Designing a minibinder for a Burkholderiaceae nuclear transport factor 2 family protein

The target is a nuclear transport factor 2 family protein from Burkholderiaceae, possibly just one domain of it.

Target sequence: MSENVIFVGEDYPAVRRTVEQYVRGLEAADFDMVANCFTADAFYSHGAYDPNLSTTRAEVIGRDNLLDMLKSKRRSRTWVHELQSFTVADGRCYLEGVLRETADGPLVASYVGCGSFDESGKLTRWVAYSSRPPVGAALEAS

Starting binder sequence: SNEELLEEIKKLIKEAGYDVDTDAIAEYIKKYGQKGQEEPLAHAIIKYLEENGVDTVYLLMDIADAIRKYLQ

Computed backbone of the complex, before any changes:
């Protein structure tokens, strides 16, 4: 994660590395890297990036189904995650940040990921929420 | 232009692997295709696509971006 990320709670290097791999895999469109962050029976849920336009969610159970969904439905993008905080407590983890179109580009959305993990640090559950307008957009528009 | 918007929407749907009748989308663009109506237009298009079996979770932002780009 970037050096500006606020780390809260437990120092759990294995899950931190897993979530870093998840973000890297998404940004590189390396969906095998993404799927390998998850246990074989993990639950994955990702909402529409703008819930004001649609409340639909993409949901799967299992690493293999997640891989198939990402390969068939996720679109290639230049978007980058600008991570702001990562929290670990009691077998749960939480990622907060924003998405940008490019590293120095316009804000796309605010993002929260909520997870559970096993003792190896692999995700057993990941639920992602997005919102628009993104946090901070009013300050950048000025 | 609204013509460019319609062509971009058709391209996006086809690239996502869907064969959906876009006549209704053309009518939505006629009705809402003016500055200040970007959100009602986006809602109409996305709802129509969902009603016709299109998974919009990942496609939604491309549609919204096209509306912002070509309505101006």
């Amino acid at each position: 994660m970037s050096e500006n990320v606020i780390f809260v709670g437990e120092d759990y290097p294995a899950v931190r590395r897993t979530v870093e791999q998840y973000v890297r895999g998404l940004e590189a469109a390396d969906f095998d890297m993404v799927a390998n962050c998850f246990t074989a029976d993990a639950f994955y849920s990702h909402g529409a990036y703008d819930p004001n336009l649609s409340t639909t969610r993409a949901e799967v159970i299992g690493r293999d189904n997640l891989l198939d969904m990402l390969k068939s439905k996720r679109r290639s993008r230049t978007w980058v995650h600008e991570l702001q905080s990562f929290t670990v407590a009691d077998g749960r983890c939480y990622l907060e940040g924003v998405l940008r179109e490019t590293a120095d580009g316009p804000l796309v959305a605010s993002y929260v990921g909520c997870g559970s993990f096993d003792e190896s640090g692999k995700l057993t559950r990941w639920v992602a929420y997005s919102s628009r307008p993104p946090v901070g957009a009013a300050l950048e528009a000025s | 232009s609204n013509e460019e918007l319609l062509e971009e929407i058709k391209k996006l749907i086809k690239e996502a692997g869907y064969d959906v009748d876009t006549d209704a989308i053309a009518e939505y663009i006629k009705k809402y295709g003016q500055k200040g109506q970007e959100e009602p237009l986006a809602h109409a298009i996305i709802k129509y696509l969902e009603e016709n079996g299109v998974d919009t979770v990942y496609l939604l932002m491309d549609i919204a971006d096209a509306i912002r780009k070509y309505l101006q």

Every structure here, and every verdict on whether a swap helps, harms or preserves binding, comes from computation rather than measurement.

1. Q: What happens with arginine in place of the binder's Glu50?

A: The swap is predicted to destabilize the complex. Glu50, on helix 3, hydrogen-bonds to the target's loop residue Ser54, and the mutant has no reliable docked position. Arginine probably cannot replace the carboxylate as a hydrogen-bond acceptor. The starting design remains the current lead.

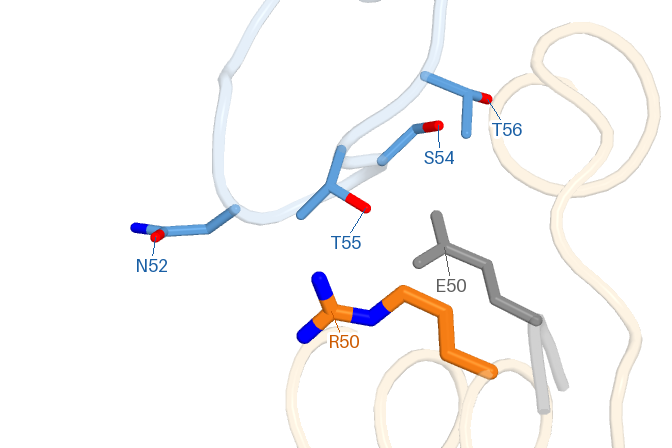
Arginine in place of Glu50 near target Ser54 and Thr56, with the old side chain gray, the new one orange and target residues blue. Each close-up shows one of several predicted models, with close polar atoms joined by dashes; only those that persist from model to model count as bonds in the text.

2. Q: What about methionine in place of Glu39, together with tyrosine in place of Val57?

A: This pair is predicted to destabilize the complex. Glu39, on helix 3, only grazes target Leu53, while Val57, on helix 4, sits against target Thr56, Arg57 and Ala58. Tyrosine may crowd that spot, but the mutant's placement is uncertain and neither swap is isolated.

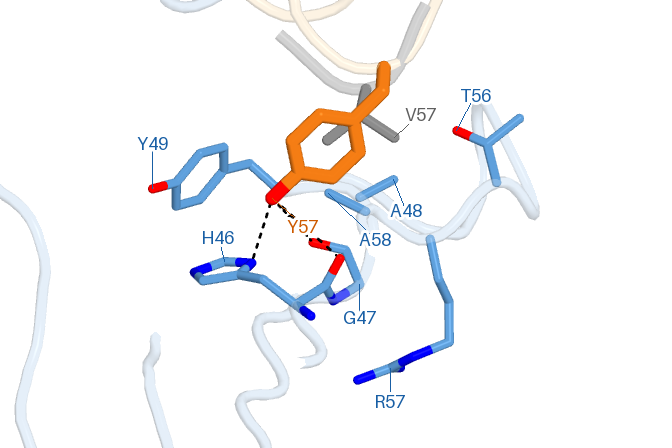
Tyrosine in place of Val57, with target Ala48, Thr56, Arg57 and Ala58.

3. Q: How does the binder fare with glutamine in place of Met61?

A: Destabilization is predicted. Met61, on helix 4, lies against the target's Tyr49, Trp79 and Arg132, and the mutant cannot be placed with confidence. A polar amide likely suits those aromatic rings less well than methionine does.

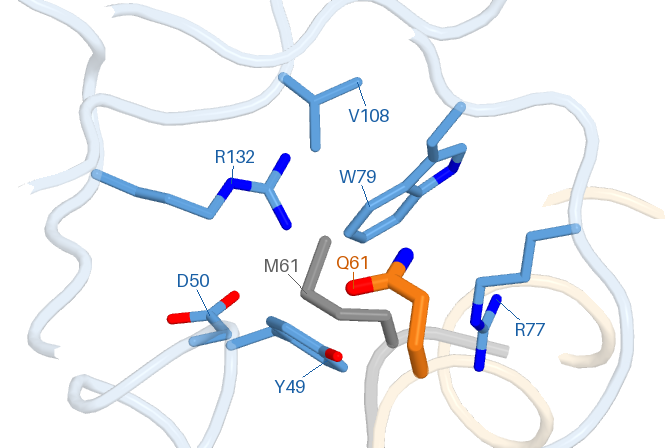
Glutamine in place of Met61, with target Tyr49, Trp79 and Arg132.

4. Q: And aspartate in place of Glu50, plus glutamate in place of Asp62?

A: Together they are predicted to destabilize the complex. Glu50 bonds to target Ser54, and Asp62, on helix 4, forms salt bridges with target Arg75 and Arg77. Both charges are kept, yet no dependable binding mode emerges, so side-chain length may matter at one or both positions.

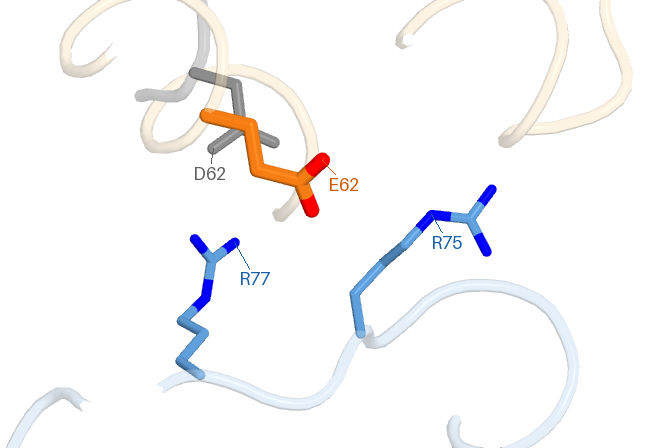
Glutamate in place of Asp62, with target Arg75 and Arg77.

5. Q: What does valine in place of Glu39 do?

A: It is predicted to destabilize the complex, leaving the binder's position uncertain. Glu39's faint contact with target Leu53 does little to explain this, though valine's branched side chain is generally a poor fit for a helix.

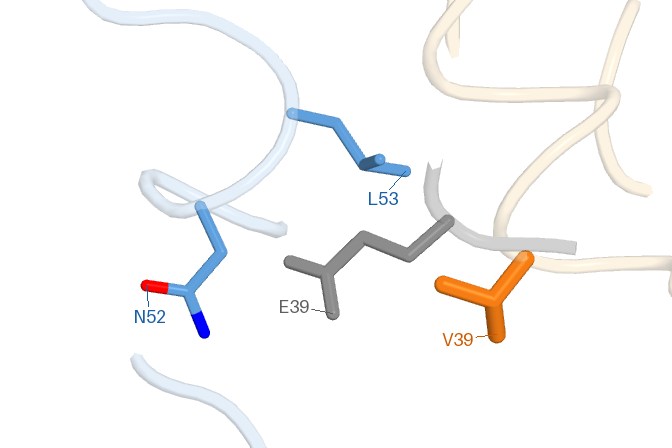
Valine in place of Glu39, with target Asn52 and Leu53.

6. Q: What follows from lysine in place of His43?

A: This swap is predicted to stabilize the complex, and the mutant becomes the current lead. His43, on helix 3, rests on target Leu53 and hydrogen-bonds to the backbone of target Asn52. Lysine keeps only the Leu53 contact. Elsewhere, the binder's Arg68 no longer sits close to the like-charged target Arg132, which may help.

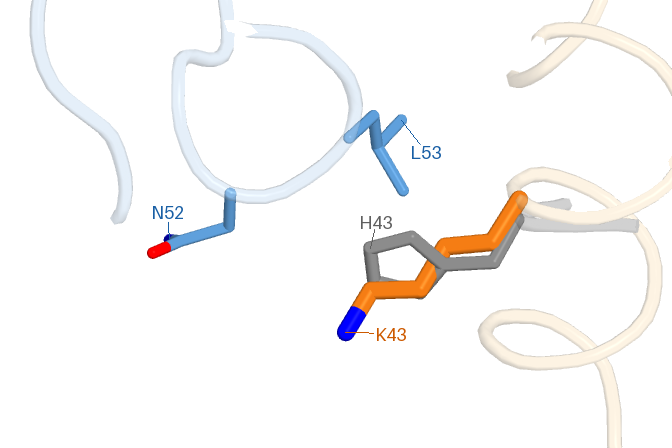
Lysine in place of His43, with target Asn52 and Leu53.

7. Q: How about tyrosine in place of Asp62?

A: The complex is predicted to be strongly destabilized. In the current lead, Asp62 lies against target Arg75 and forms a salt bridge with it. A neutral ring cannot supply that charge pairing, which may be why the mutant finds no convincing fit.

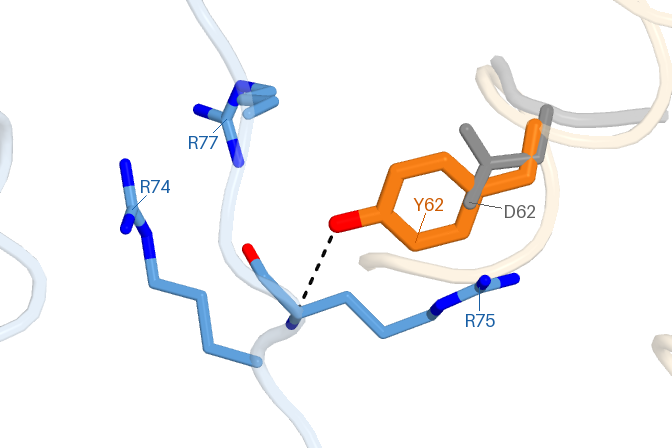
Tyrosine in place of Asp62, with target Arg74, Arg75 and Arg77.

8. Q: What is the effect of asparagine in place of Tyr58?

A: A large destabilization is predicted. Tyr58, on helix 4, nestles against the target's Tyr49, Lys73 and Arg74. Asparagine is probably too small and polar to cover that surface, and the mutant lacks a reliable docked position.

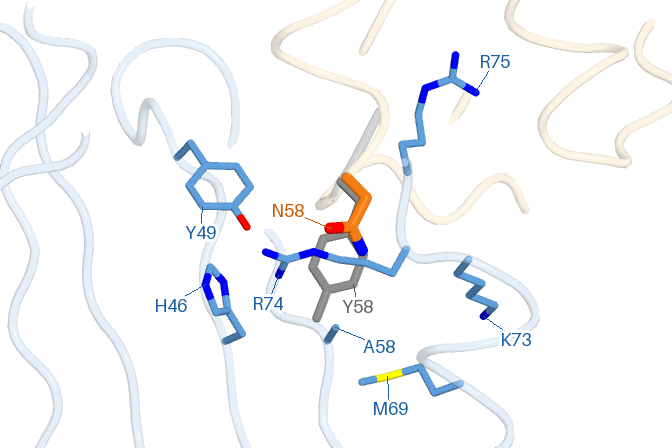
Asparagine in place of Tyr58, with target Tyr49, Lys73 and Arg74.

9. Q: What happens with leucine in place of Glu50?

A: Leucine is predicted to destabilize the complex sharply. Its side chain cannot make glutamate's hydrogen bond to target Ser54, a plausible reason why the binder's placement becomes uncertain.

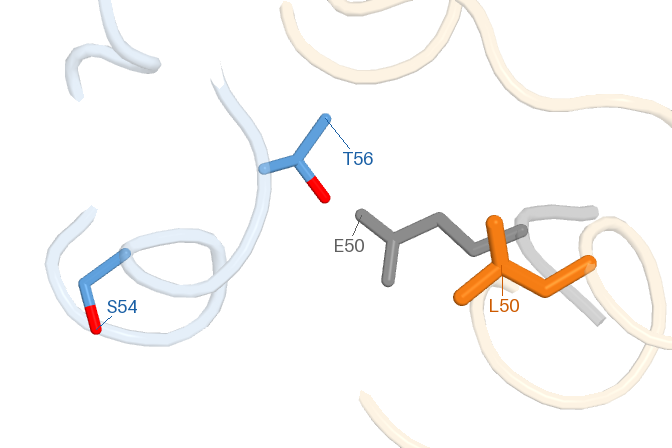
Leucine in place of Glu50, with target Ser54 and Thr56.

10. Q: What about lysine in place of Ala42, along with arginine in place of Val57?

A: This mutant is predicted to destabilize the complex greatly. Ala42, on helix 3, touches target Leu53, and Val57 fits against target Thr56, Arg57 and Ala58. No trustworthy arrangement is found with the long, positive replacements. Crowding or charge repulsion could be responsible, at either site.

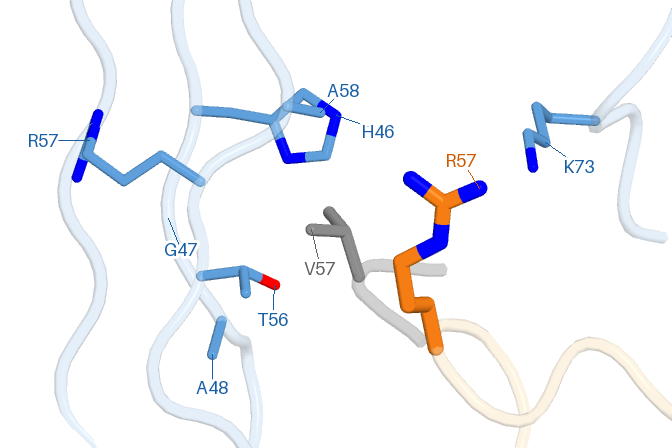
Arginine in place of Val57, with target Thr56, Arg57 and Ala58.

11. Q: How does histidine in place of Tyr18 do, paired with leucine in place of Glu39?

A: The prediction is a strongly destabilized complex. Tyr18, in a binder loop, brushes target Lys73, whereas histidine makes no consistent contact. Glu39 grazes target Asn52 and Leu53, and leucine grazes only Leu53. The binder's Ala42 and Lys43 both lose their packing on Leu53, suggesting that helix 3 sits less snugly.

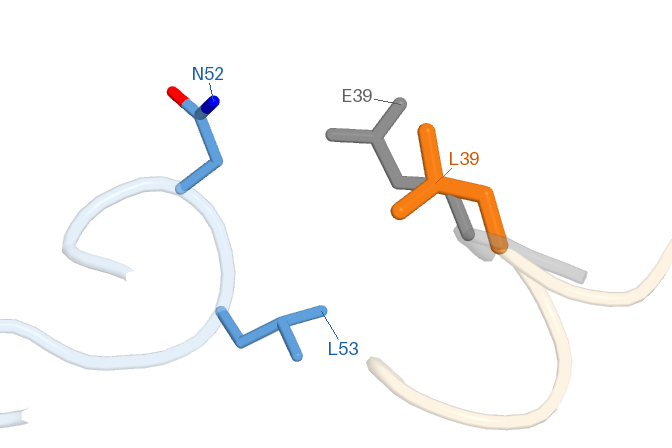
Leucine in place of Glu39, with target Asn52 and Leu53.

12. Q: What does aspartate in place of Leu12 do?

A: It is predicted to leave the stability of the complex about unchanged, so the current lead stays. Leu12, on helix 1, only skims target Arg75, while aspartate forms a salt bridge with it. That arginine already has acidic partners on the binder, so another may add little.

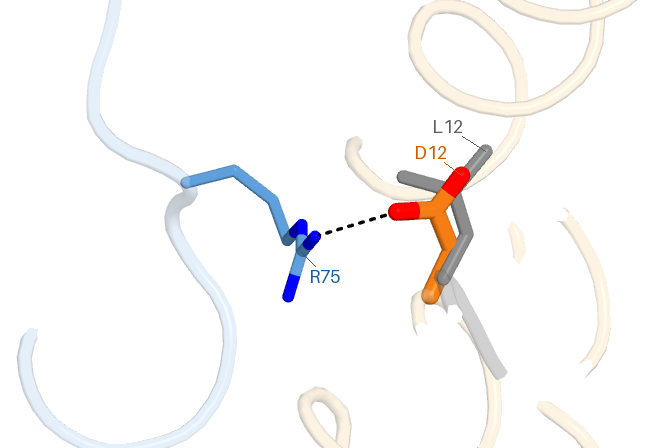
Aspartate in place of Leu12, with target Arg75.

13. Q: And valine in place of Ile46, with alanine in place of Asp62?

A: These swaps are predicted to destabilize the complex severely, and the mutant cannot be docked reliably. Ile46, on helix 3, leans on target Leu53, and Asp62 pairs with target Arg75. Valine shortens the first side chain and alanine removes the second's charge, but their shares of the loss are unknown.

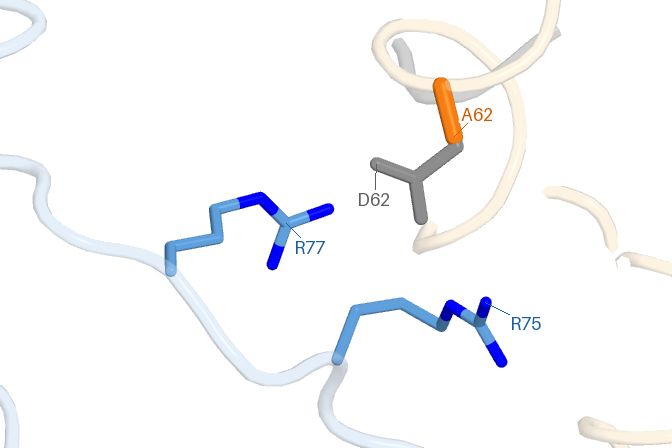
Alanine in place of Asp62, laid onto the earlier design's pose, with target Arg75 and Arg77.

14. Q: What comes of leucine in place of Glu39, plus glutamate in place of Met61?

A: Strong destabilization is predicted. Leu39 now packs against target Leu53, but the binder's Lys43 stops doing so. Glu61 keeps methionine's contacts with target Tyr49 and Trp79, touches Arg77 and forms a salt bridge with Arg132, which the binder's like-charged Arg68 again approaches. Placing a charge against aromatic rings may cost more than the bridge repays.

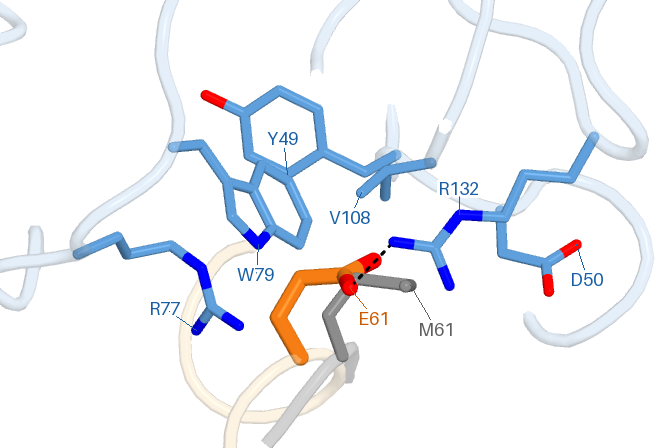
Glutamate in place of Met61, with target Tyr49, Arg77, Trp79 and Arg132.

15. Q: How does the binder fare with alanine in place of Glu50?

A: The swap is predicted to destabilize the complex greatly, with no clear binding mode. Like arginine and leucine, alanine cannot accept a side-chain hydrogen bond from target Ser54, which supports the idea that this bond matters.

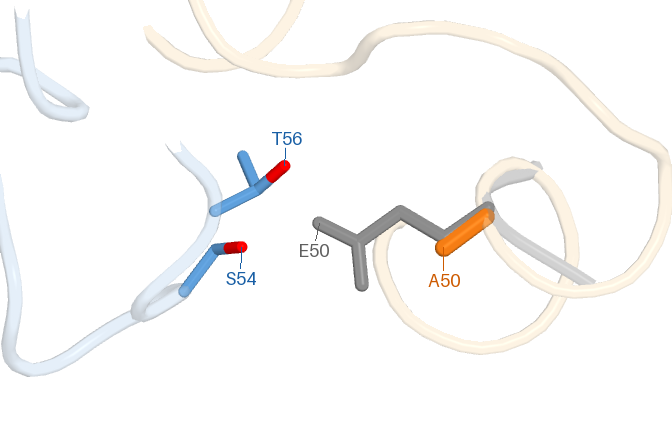
Alanine in place of Glu50, laid onto the earlier design's pose, with target Ser54 and Thr56.

16. Q: What about leucine in place of Glu39 on its own?

A: It is predicted to destabilize the complex. Leucine loses glutamate's light touch on target Asn52 and only grazes Leu53, while the binder's Ala42 and Lys43 lose their packing there. The drop is smaller than in mutants 11 and 14, suggesting that His18 and Glu61 each add a cost.

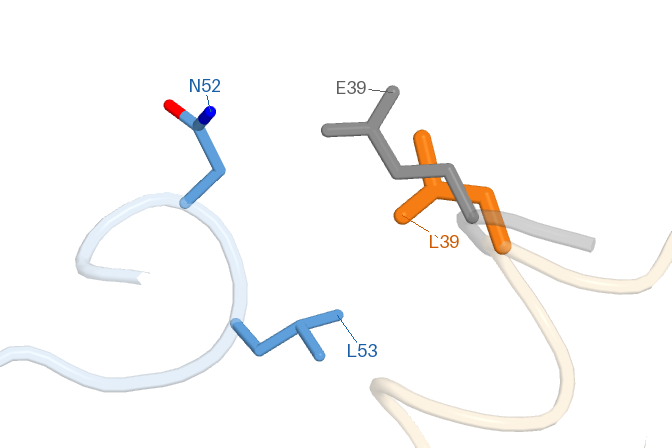
Leucine in place of Glu39, with target Asn52 and Leu53.

17. Q: What is the effect of glutamine in place of Lys43?

A: A destabilized complex is predicted. Glutamine keeps lysine's contact with target Leu53 and adds a hydrogen bond to the backbone of target Asn52, as histidine does. Both rank below lysine, so its positive charge or reach may count for more, though the contacts do not settle this.

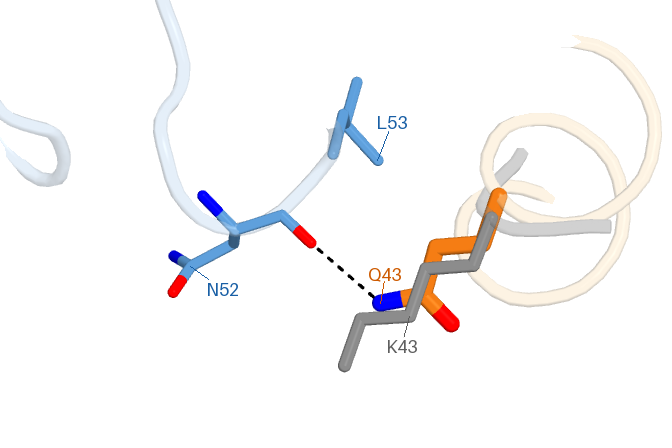
Glutamine in place of Lys43, with target Asn52 and Leu53.

18. Q: What happens with aspartate in place of the binder's Thr56?

A: Aspartate is predicted to stabilize the complex, making this mutant the current lead. Threonine, in the loop before helix 4, skims target Ser54 and Thr56. Asp56 instead lies against target Lys73, where a negative charge plausibly suits, while the binder's Asp55 gives up its packing and salt bridge there. Binder Glu50 gains a hydrogen bond to target Thr56, Val57 reaches target Ala48, and Tyr58 trades target Tyr49 for Ala58. The benefit may come from this wider resettling.

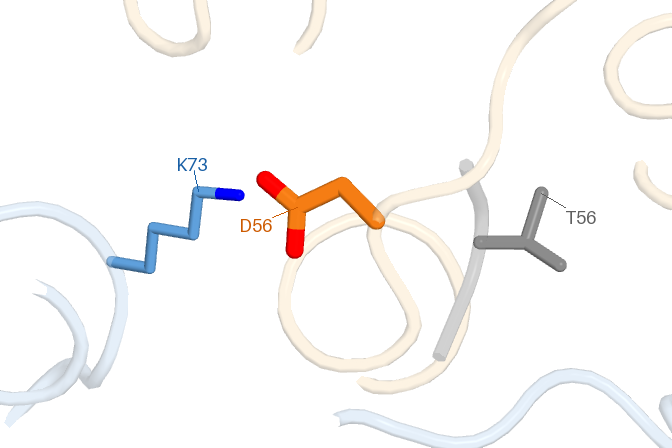
Aspartate in place of Thr56, with the old binder laid onto the new pose, beside target Lys73.

19. Q: What about phenylalanine in place of Glu39, together with asparagine in place of Asp65?

A: The pair is predicted to stabilize the complex, and both swaps are kept. Phe39 packs against target Asn52 and Leu53, which glutamate only grazes. On helix 4, Asp65's salt bridges to target Arg77 and Arg132 give way to asparagine's faint contacts with Tyr49 and Trp79. The binder's Arg68 leaves target Arg132 and moves its salt bridge from target Asp50 to Glu101. A broad ring may cover the loop better than valine or leucine, but neither swap is tested alone.

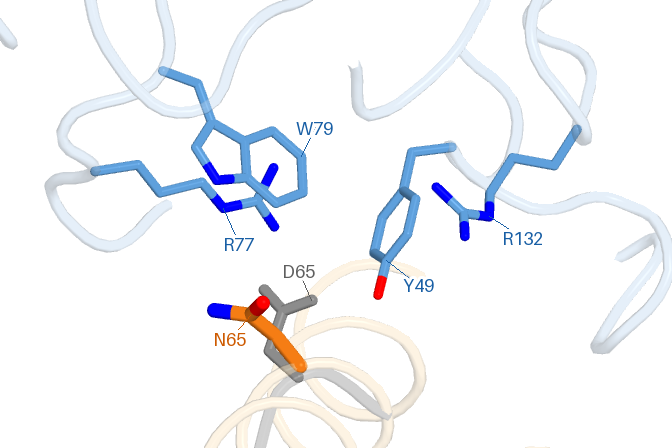
Asparagine in place of Asp65, with target Tyr49, Arg77, Trp79 and Arg132.

The best design overall is mutant 19, carrying Phe39, Lys43, Asp56 and Asn65. Its complex is predicted to be far more stable than the starting one, with a confidently modelled interface.

Final binder sequence: SNEELLEEIKKLIKEAGYDVDTDAIAEYIKKYGQKGQEFPLAKAIIKYLEENGVDDVYLLMDIANAIRKYLQ

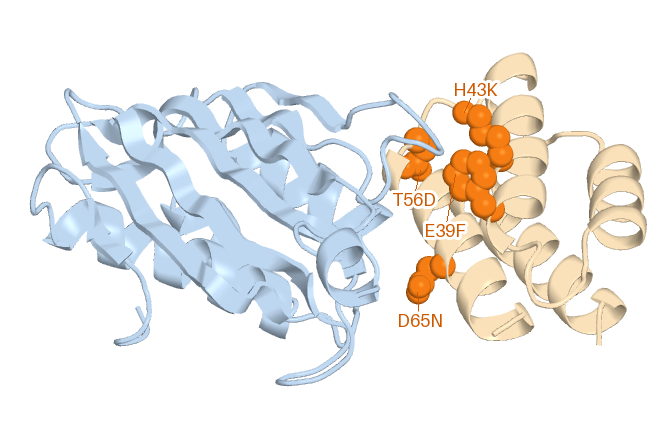
The whole final complex, with the target pale blue, the binder pale orange and side chains that differ from the start as orange spheres.

The predictions favor a binder whose helix 3 surrounds target Leu53 with Phe39, Ala42, Lys43 and Ile46. In the final model Lys43 also hydrogen-bonds to the backbone of target Asn52, and Glu50 to target Ser54 and Thr56. On helix 4 they favor compact Val57 against target Ala48 and residues 56 to 58, aromatic Tyr58 against target Met69, Lys73 and Arg74, and nonpolar Met61 against target Ala48 and Tyr49. Acidic binder residues meet the target's basic patch, with Asp56 beside Lys73, Glu15 paired with Arg75, and Asp62 paired with Arg75 and Arg77.

The predictions disfavor replacing the binder's Glu50 or Asp62, shrinking Tyr58, making position 61 polar, and putting valine or leucine at 39. Bulky residues at 42 and 57 are also suspect, though tested only in double swaps. An extra salt bridge or hydrogen bond does not by itself promise better predicted binding, particularly if nearby packing suffers.